The target was a peptidase M23 domain-containing protein from Pseudomonadota.

Target sequence: MQWLWPTQGTLLERFDPSDVTRKGIKIGGSAGQAVKAAEAGDVVYAGSGLLGYGRLIIIKHNQNYLSAYGHNRKLLVKEGDRVAKGARIAEMGSKGTGGAMLHFEIRRNGVPMDPLKVVRPSS

Starting nanobody sequence: EVQLVESGGGLVQPGRSLTLSCAASGSISSLDIAGWYRQAPGKQRELVAAILMTFELYADSVKGRFTISRDNAKNSIYLQMNSLRPEDTALYYCARARHSDYRRLYWGQGTQVTVSS

This is the structural model for those sequences.
């Protein structure tokens, strides 16, 4: 399974299974740039009620995999939407006053995993 | 329609542990957002922990010490509080937003936690 790199940019922060604050990766970019679905699936959450993630989308891809897209400035999808791989789902924002970036997580059977095992950055 | 009842609060010494429980009157979906908030005297209510599916969020002041969990079979939400400090003294509220309408937040009545020597 080869997932799409979800937004243009460079890796700012790596997954670290020993660090409770690093359950995914951070990809730098420009404010407002496209954030795309890394794989096809159903949007099961789109909102900002889980603080610390900012404006957040969660996509269920199958019984085993979820992906999460945090710190968006604008969401382009809502709960219940079905999205294709590569569909534009959000506009990149920032965490607080920092630079623009996307927080991206993949969960396999509910457990955080290193996205770089299934996604390859474009460089 | 939805009632939330917290329990497990009390007076404890610093460094000790407590487990808070929150019973919901209806079934809990993993797609609901559930959380714990607290309010100390003279302060605004603040988020302590929240859970959505398997995604957990914690306030910086409690990371590494508190754990939120949910047991959908028992319609219950838990907060395990370890290494308690006097600054954790507050009225703790269980809260729930159902996935059918995340804009509406349901609250419990609160359970008091007091951490004092």
């Amino acid at each position: 399974m080869q997932w799409l790199w979800p937004t243009q940019g460079t890796l700012l922060e790596r997954f670290d299974p020993s660090d409770v604050t690093r359950k995914g990766i951070k990809i730098g970019g420009s404010a407002g740039q496209a954030v795309k679905a890394a794989e096809a699936g159903d949007v099961v959450y789109a909102g900002s009620g889980l603080l610390g993630y900012g404006r957040l989308i969660i996509i269920k891809h199958n019984q085993n995999y979820l992906s999460a897209y945090g710190h968006n400035r604008k969401l382009l999808v809502k709960e219940g939407d079905r999205v294709a791989k590569g569909a534009r789902i959000a506009e990149m924002g920032s965490k607080g006053t920092g630079g623009a970036m996307l927080h991206f997580e993949i969960r396999r059977n509910g457990v955080p995993m290193d996205p770089l095992k299934v996604v390859r950055p474009s460089s | 329609e939805v009632q939330l009842v917290e329990s497990g609060g009390g007076l404890v010494q610093p460094g000790r542990s407590l487990t808070l429980s929150c019973a919901a009157s209806g079934s809990i979906s993993s797609l609901d957002i559930a959380g714990w908030y607290r309010q100390a005297p003279g302060k605004q209510r603040e988020l302590v922990a929240a859970i959505l599916m398997t995604f957990e969020l914690y306030a910086d002041s409690v990371k590494g010490r508190f754990t939120i969990s949910r047991d959908n079979a028992k319609n219950s939400i838990y907060l395990q509080m370890n290494s308690l400090r006097p600054e954790d003294t507050a009225l703790y509220y269980c809260a729930r937003a159902r996935h059918s309408d995340y804009r509406r937040l349901y609250w419990g009545q609160g359970t008091q936690v007091t951490v004092s020597s």

All structures and binding outcomes described here were predicted computationally, and none was measured.

## Variant 1: L57F

With L57F in the binder's CDR2, predicted binding was stronger. The starting design could not be placed reliably on the target, whereas here Phe57 rested against target Leu51 and Gly52. A flat ring probably suited the backbone that glycine leaves exposed in this loop. The variant became the current lead.

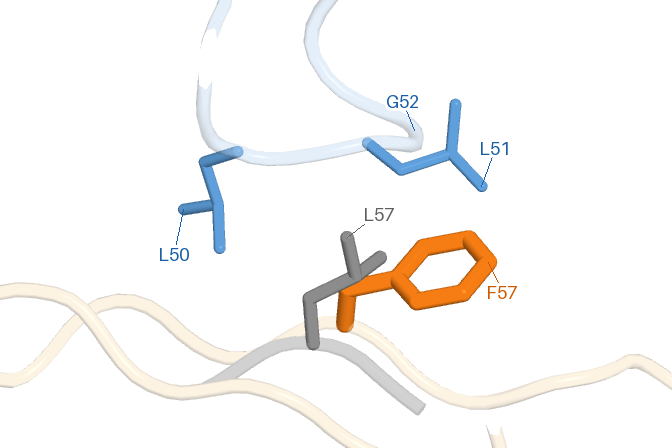
L57F beside target Leu50, Leu51 and Gly52, with the old side chain gray, the new one orange and target residues blue. Each close-up shows one of several predicted models, with close polar atoms joined by dashes; only those that persist from model to model count as bonds in the text.

## Variant 2: A50M

Computed binding went up with A50M in CDR2, and the edit was kept. Binder Ala50 had only grazed target Leu50, while the longer methionine packed against target Leu51. This hydrophobic contact apparently outweighed the loss of one between binder Leu52 and target Ile58.

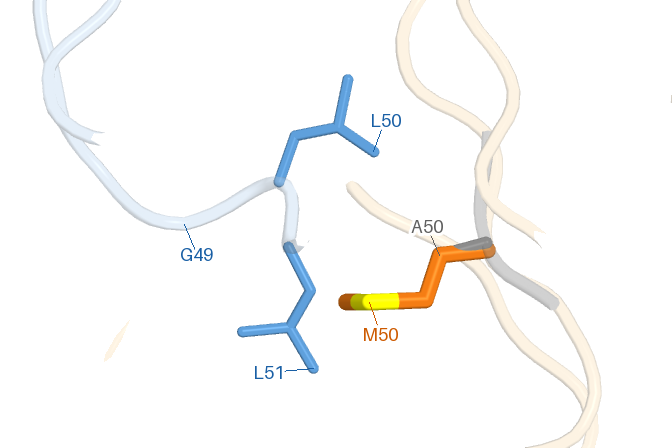
A50M with target Gly49, Leu50 and Leu51.

## Variant 3: F55M

The CDR2 edit F55M was expected to reduce affinity sharply. Binder Phe55 had nestled among target Tyr53, Ile58, Ala68, Glu105 and Arg107, mostly strand residues. Methionine left the binding mode uncertain, suggesting that a flexible chain could not replace the rigid ring.

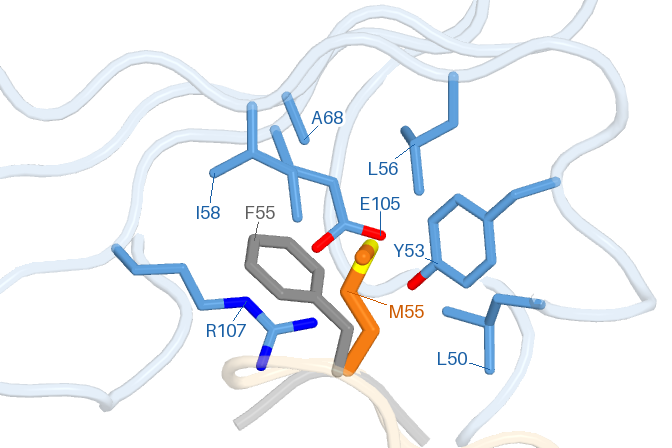
F55M laid onto the current lead's pose, with target Tyr53, Ile58, Ala68, Glu105 and Arg107.

## Variant 4: M53L

M53L in CDR2 strengthened predicted binding and was carried forward. Methionine had touched target Val44, Ile58 and Leu66, of which leucine kept only Ile58. However, binder Leu31, Ile33 and Leu52 gained contacts with target Val44, Tyr45 and Ile58, respectively. The shorter side chain may have let them settle closer.

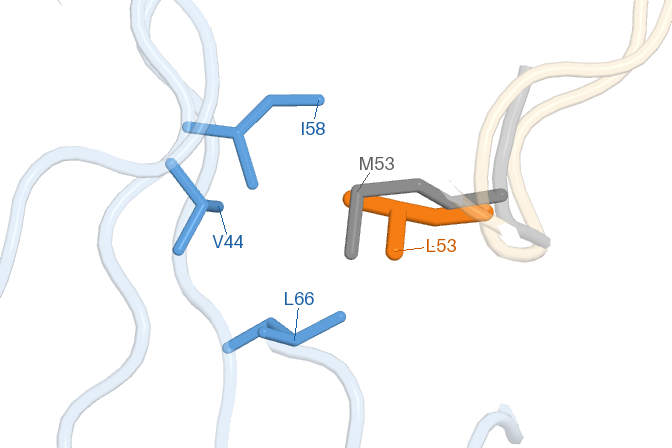
M53L near target Val44, Ile58 and Leu66.

## Variant 5: F55Y

Predicted binding was far weaker with F55Y. Tyrosine added only a hydroxyl, yet no reliable pose emerged. The pocket around binder Phe55, lined partly by target Ile58 and Ala68, may have lacked room or a well-placed partner for that polar group.

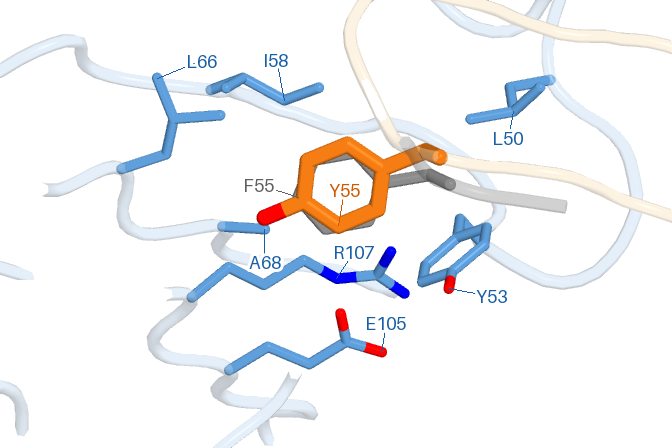
F55Y among target Tyr53, Ile58, Ala68, Glu105 and Arg107.

## Variant 6: M50H

Computed binding went down with M50H. In the current lead, binder Met50 lay against both Leu50 and Leu51 of the target, but histidine retained only Leu50. A polar ring seemed a poorer match for two leucines than a pliable nonpolar chain.

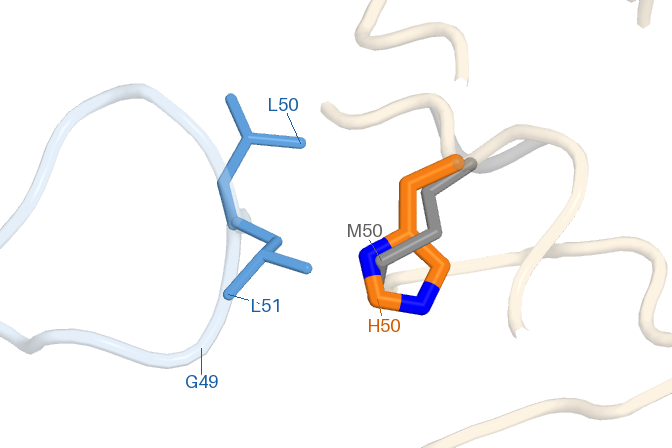
M50H beside target Gly49, Leu50 and Leu51.

## Variant 7: L52G

L52G in CDR2 greatly weakened predicted binding. Binder Leu52 had bridged target Tyr45, Leu50 and Ile58, and without its side chain the nanobody had no dependable placement. Besides removing hydrophobic surface, glycine may have loosened the loop.

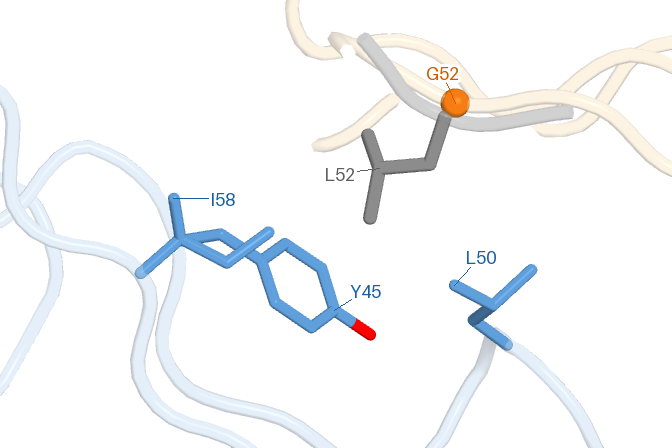
L52G superimposed on the current lead's pose, with target Tyr45, Leu50 and Ile58.

## Variant 8: E56T

A large drop in computed binding followed E56T in CDR2. Glutamate and threonine each merely brushed target Tyr53, so the contacts did not explain the result. The lost negative charge or threonine's branching near the backbone might have mattered.

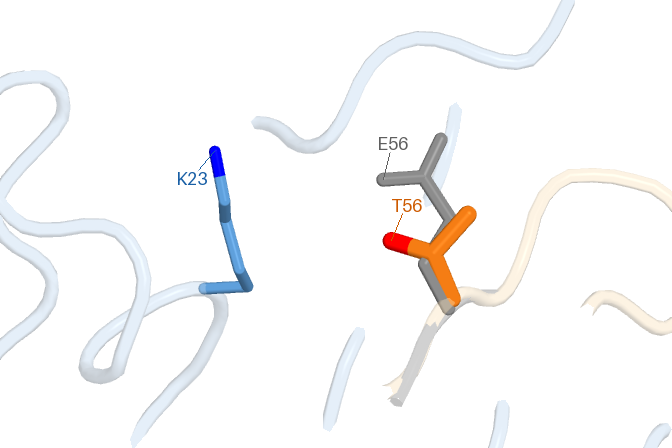
E56T with target Lys23.

## Variant 9: F55W

F55W was expected to reduce affinity. The binder adopted a different pose, in which Trp55 kept target Ile58 and Arg107 but exchanged Tyr53, Ala68 and Glu105 for Leu50 and Leu66. The indole was probably too large to sit as phenylalanine had.

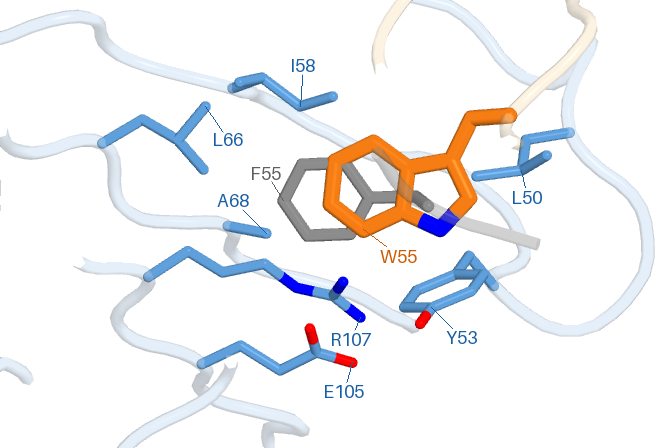
F55W among target Leu50, Tyr53, Ile58, Leu66, Ala68, Glu105 and Arg107.

## Variant 10: A34M

A34M in CDR1 was expected to enhance affinity, and it joined the current lead. Neither residue touched the target consistently, so the contacts offered no explanation. Methionine may have acted indirectly, through packing within the nanobody.

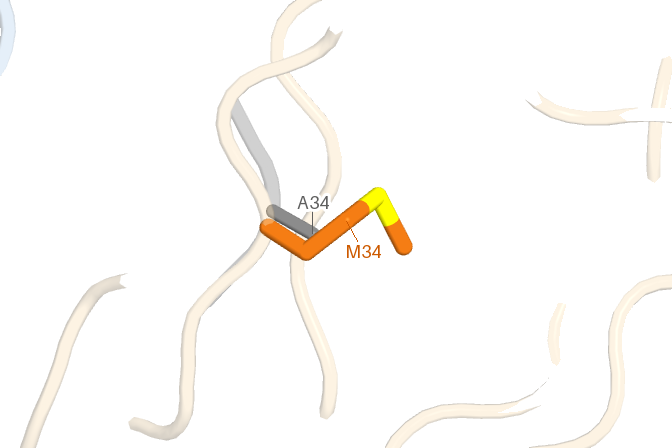
A34M, with no target residue close enough to be drawn.

## Variant 11: Y102R

Predicted binding was essentially unchanged by Y102R in CDR3, and the edit was not kept. Tyrosine had leaned on target Tyr45, whereas arginine formed a salt bridge with target Glu79. Binder His99 also stopped packing against that glutamate, so gains and losses plausibly cancelled.

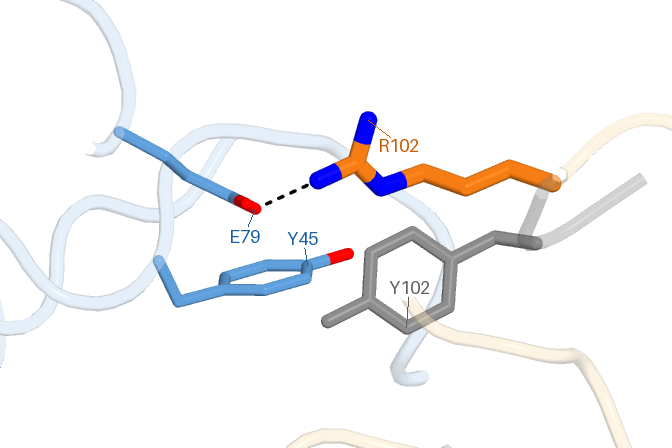
Y102R with target Tyr45 and Glu79.

## Variant 12: H99W

With H99W in CDR3, predicted binding was weaker. Binder His99 had both packed against and hydrogen-bonded to Glu79 in a target loop, while tryptophan made no lasting target contact. The bulkier ring presumably could not present its donor in the same place.

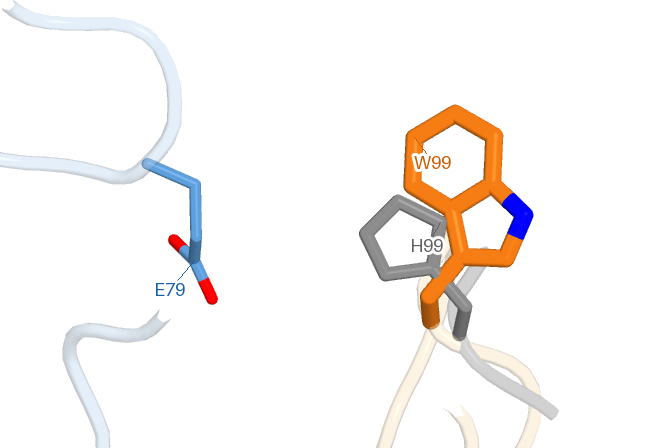
H99W with target Glu79.

## Variant 13: L52K

Computed binding fell steeply with L52K. Lysine still reached leucine's target partners, Tyr45, Leu50 and Ile58, although binder Leu31 lost its contact with target Val44. The likely cost was placing a charge among largely nonpolar side chains.

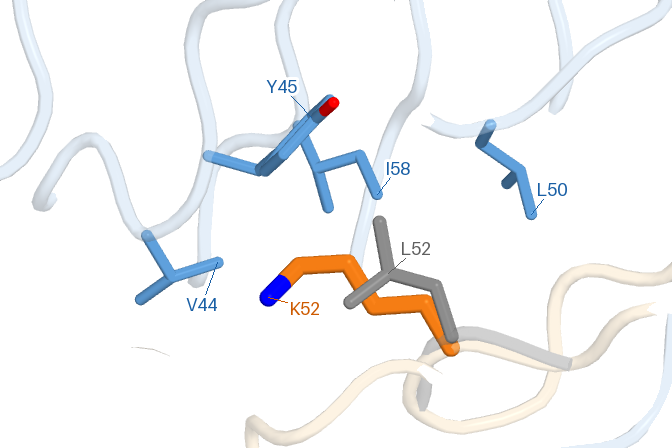
L52K near target Val44, Tyr45, Leu50 and Ile58.

## Variant 14: L52I

L52I made predicted binding much weaker. Leucine's fit against target Tyr45, Leu50 and Ile58 gave way to an uncertain pose. Because the two isomers differ in where they branch, shape appeared to matter here as well as hydrophobicity.

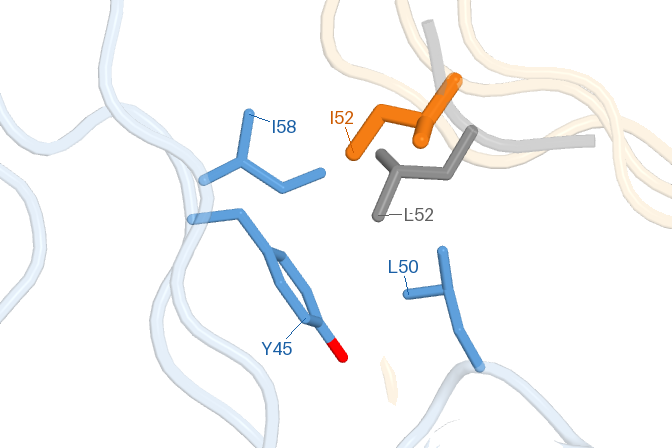
L52I beside target Tyr45, Leu50 and Ile58.

## Variant 15: F55V

F55V was expected to reduce affinity greatly, and the complex could not be modelled reliably. Valine was probably too short to span the pocket that phenylalanine had occupied between target Tyr53 and the strands.

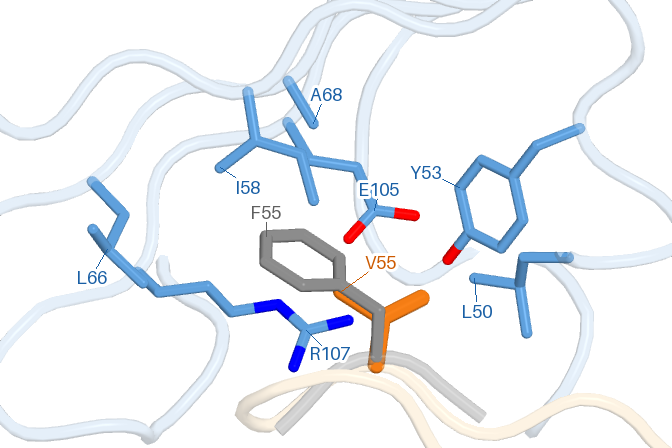
F55V overlaid on the current lead's pose, with target Tyr53, Ile58, Ala68, Glu105 and Arg107.

## Variant 16: I33V

The CDR1 edit I33V lowered computed binding. In the current lead, binder Ile33 sat against target Gly49, which valine only skimmed. Losing one carbon apparently left the side chain too short to cover this loop.

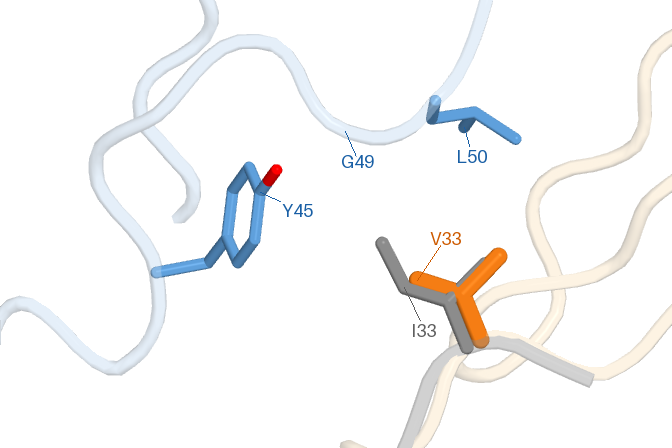
I33V near target Tyr45, Gly49 and Leu50.

## Variant 17: H99F

Predicted binding was much weaker after H99F. Phenylalanine kept an aromatic ring but made no consistent target contact. It could not reproduce histidine's hydrogen bond to target Glu79, which suggested that a well-positioned donor mattered more than aromaticity.

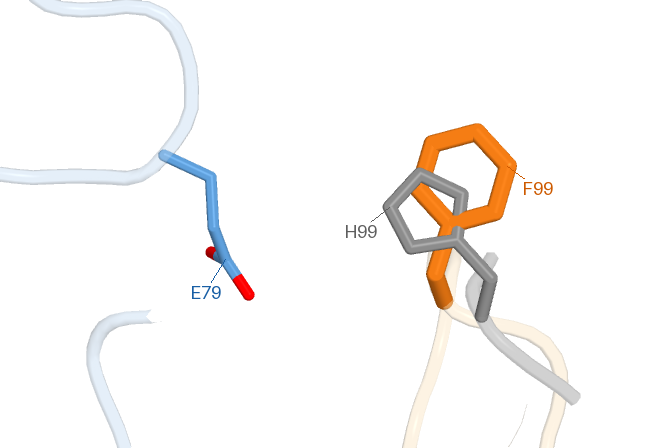
H99F with target Glu79.

## Variant 18: I33S

Computed binding went down sharply with I33S. Serine replaced isoleucine's packing against target Gly49 with a hydrogen bond to its backbone, and binder Tyr102 gained contact with the same glycine. Meanwhile, binder Leu52 lost target Ile58, and binder Thr54 lost its hydrogen bond to the backbone of target Gly110. The new contacts seemingly could not compensate for this wider disturbance.

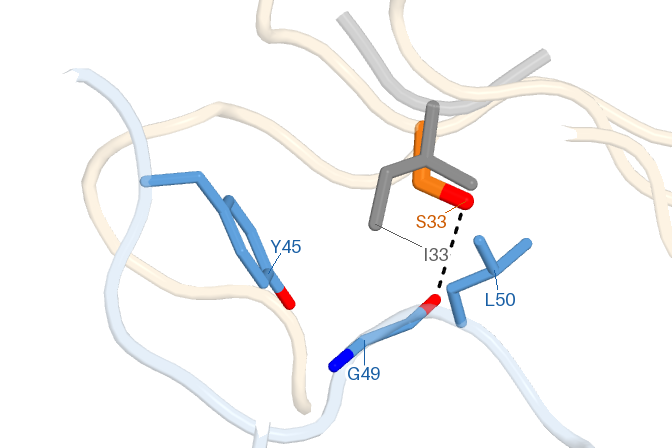
I33S beside target Tyr45, Gly49 and Leu50.

## The final design

The best design overall was variant 10, carrying A34M/A50M/M53L/L57F. Its predicted binding was far stronger than that of the starting nanobody, and its interface was modelled with moderate confidence.

Final sequence: EVQLVESGGGLVQPGRSLTLSCAASGSISSLDIMGWYRQAPGKQRELVAMILLTFEFYADSVKGRFTISRDNAKNSIYLQMNSLRPEDTALYYCARARHSDYRRLYWGQGTQVTVSS

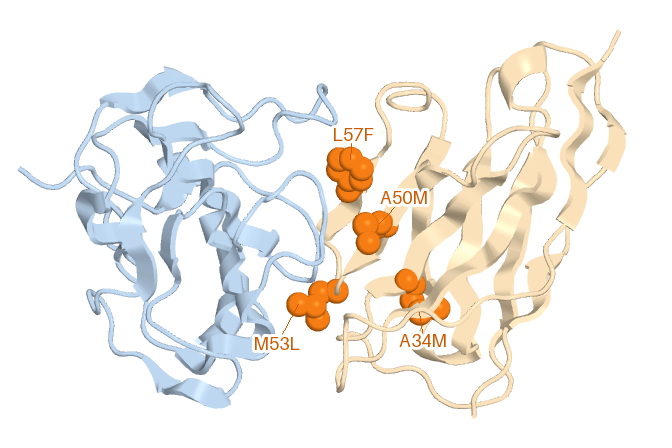
The final complex, with the target pale blue, the binder pale orange and side chains that differ from the start as orange spheres.

## What the predictions favored

The predictions favored a closely fitted, largely hydrophobic CDR2. Binder position 55 called for phenylalanine in the pocket formed by target Tyr53, Ile58, Ala68, Glu105 and Arg107, and position 52 for leucine across target Tyr45, Leu50 and Ile58. Binder Met50 and Phe57, alongside framework Leu47, covered the target loop from Leu50 to Gly52. Leucine was preferred to methionine at binder position 53.

Outside CDR2, the preferred binder residues were a full-sized nonpolar Ile33 against target Gly49, a hydrogen-bonding His99 facing target Glu79, and Met34, whose benefit was unexplained. Binder position 102 accepted tyrosine or arginine. Binder Leu31 touched target Val44 and binder Thr54 hydrogen-bonded to target Arg107 and Gly110, but neither was varied.

The binder changes to avoid, according to the predictions, were smaller, larger or hydroxylated replacements for Phe55, truncation, charge or altered branching at Leu52, shorter side chains at 33, histidine at 50, threonine at 56 and bulkier aromatic rings at 99.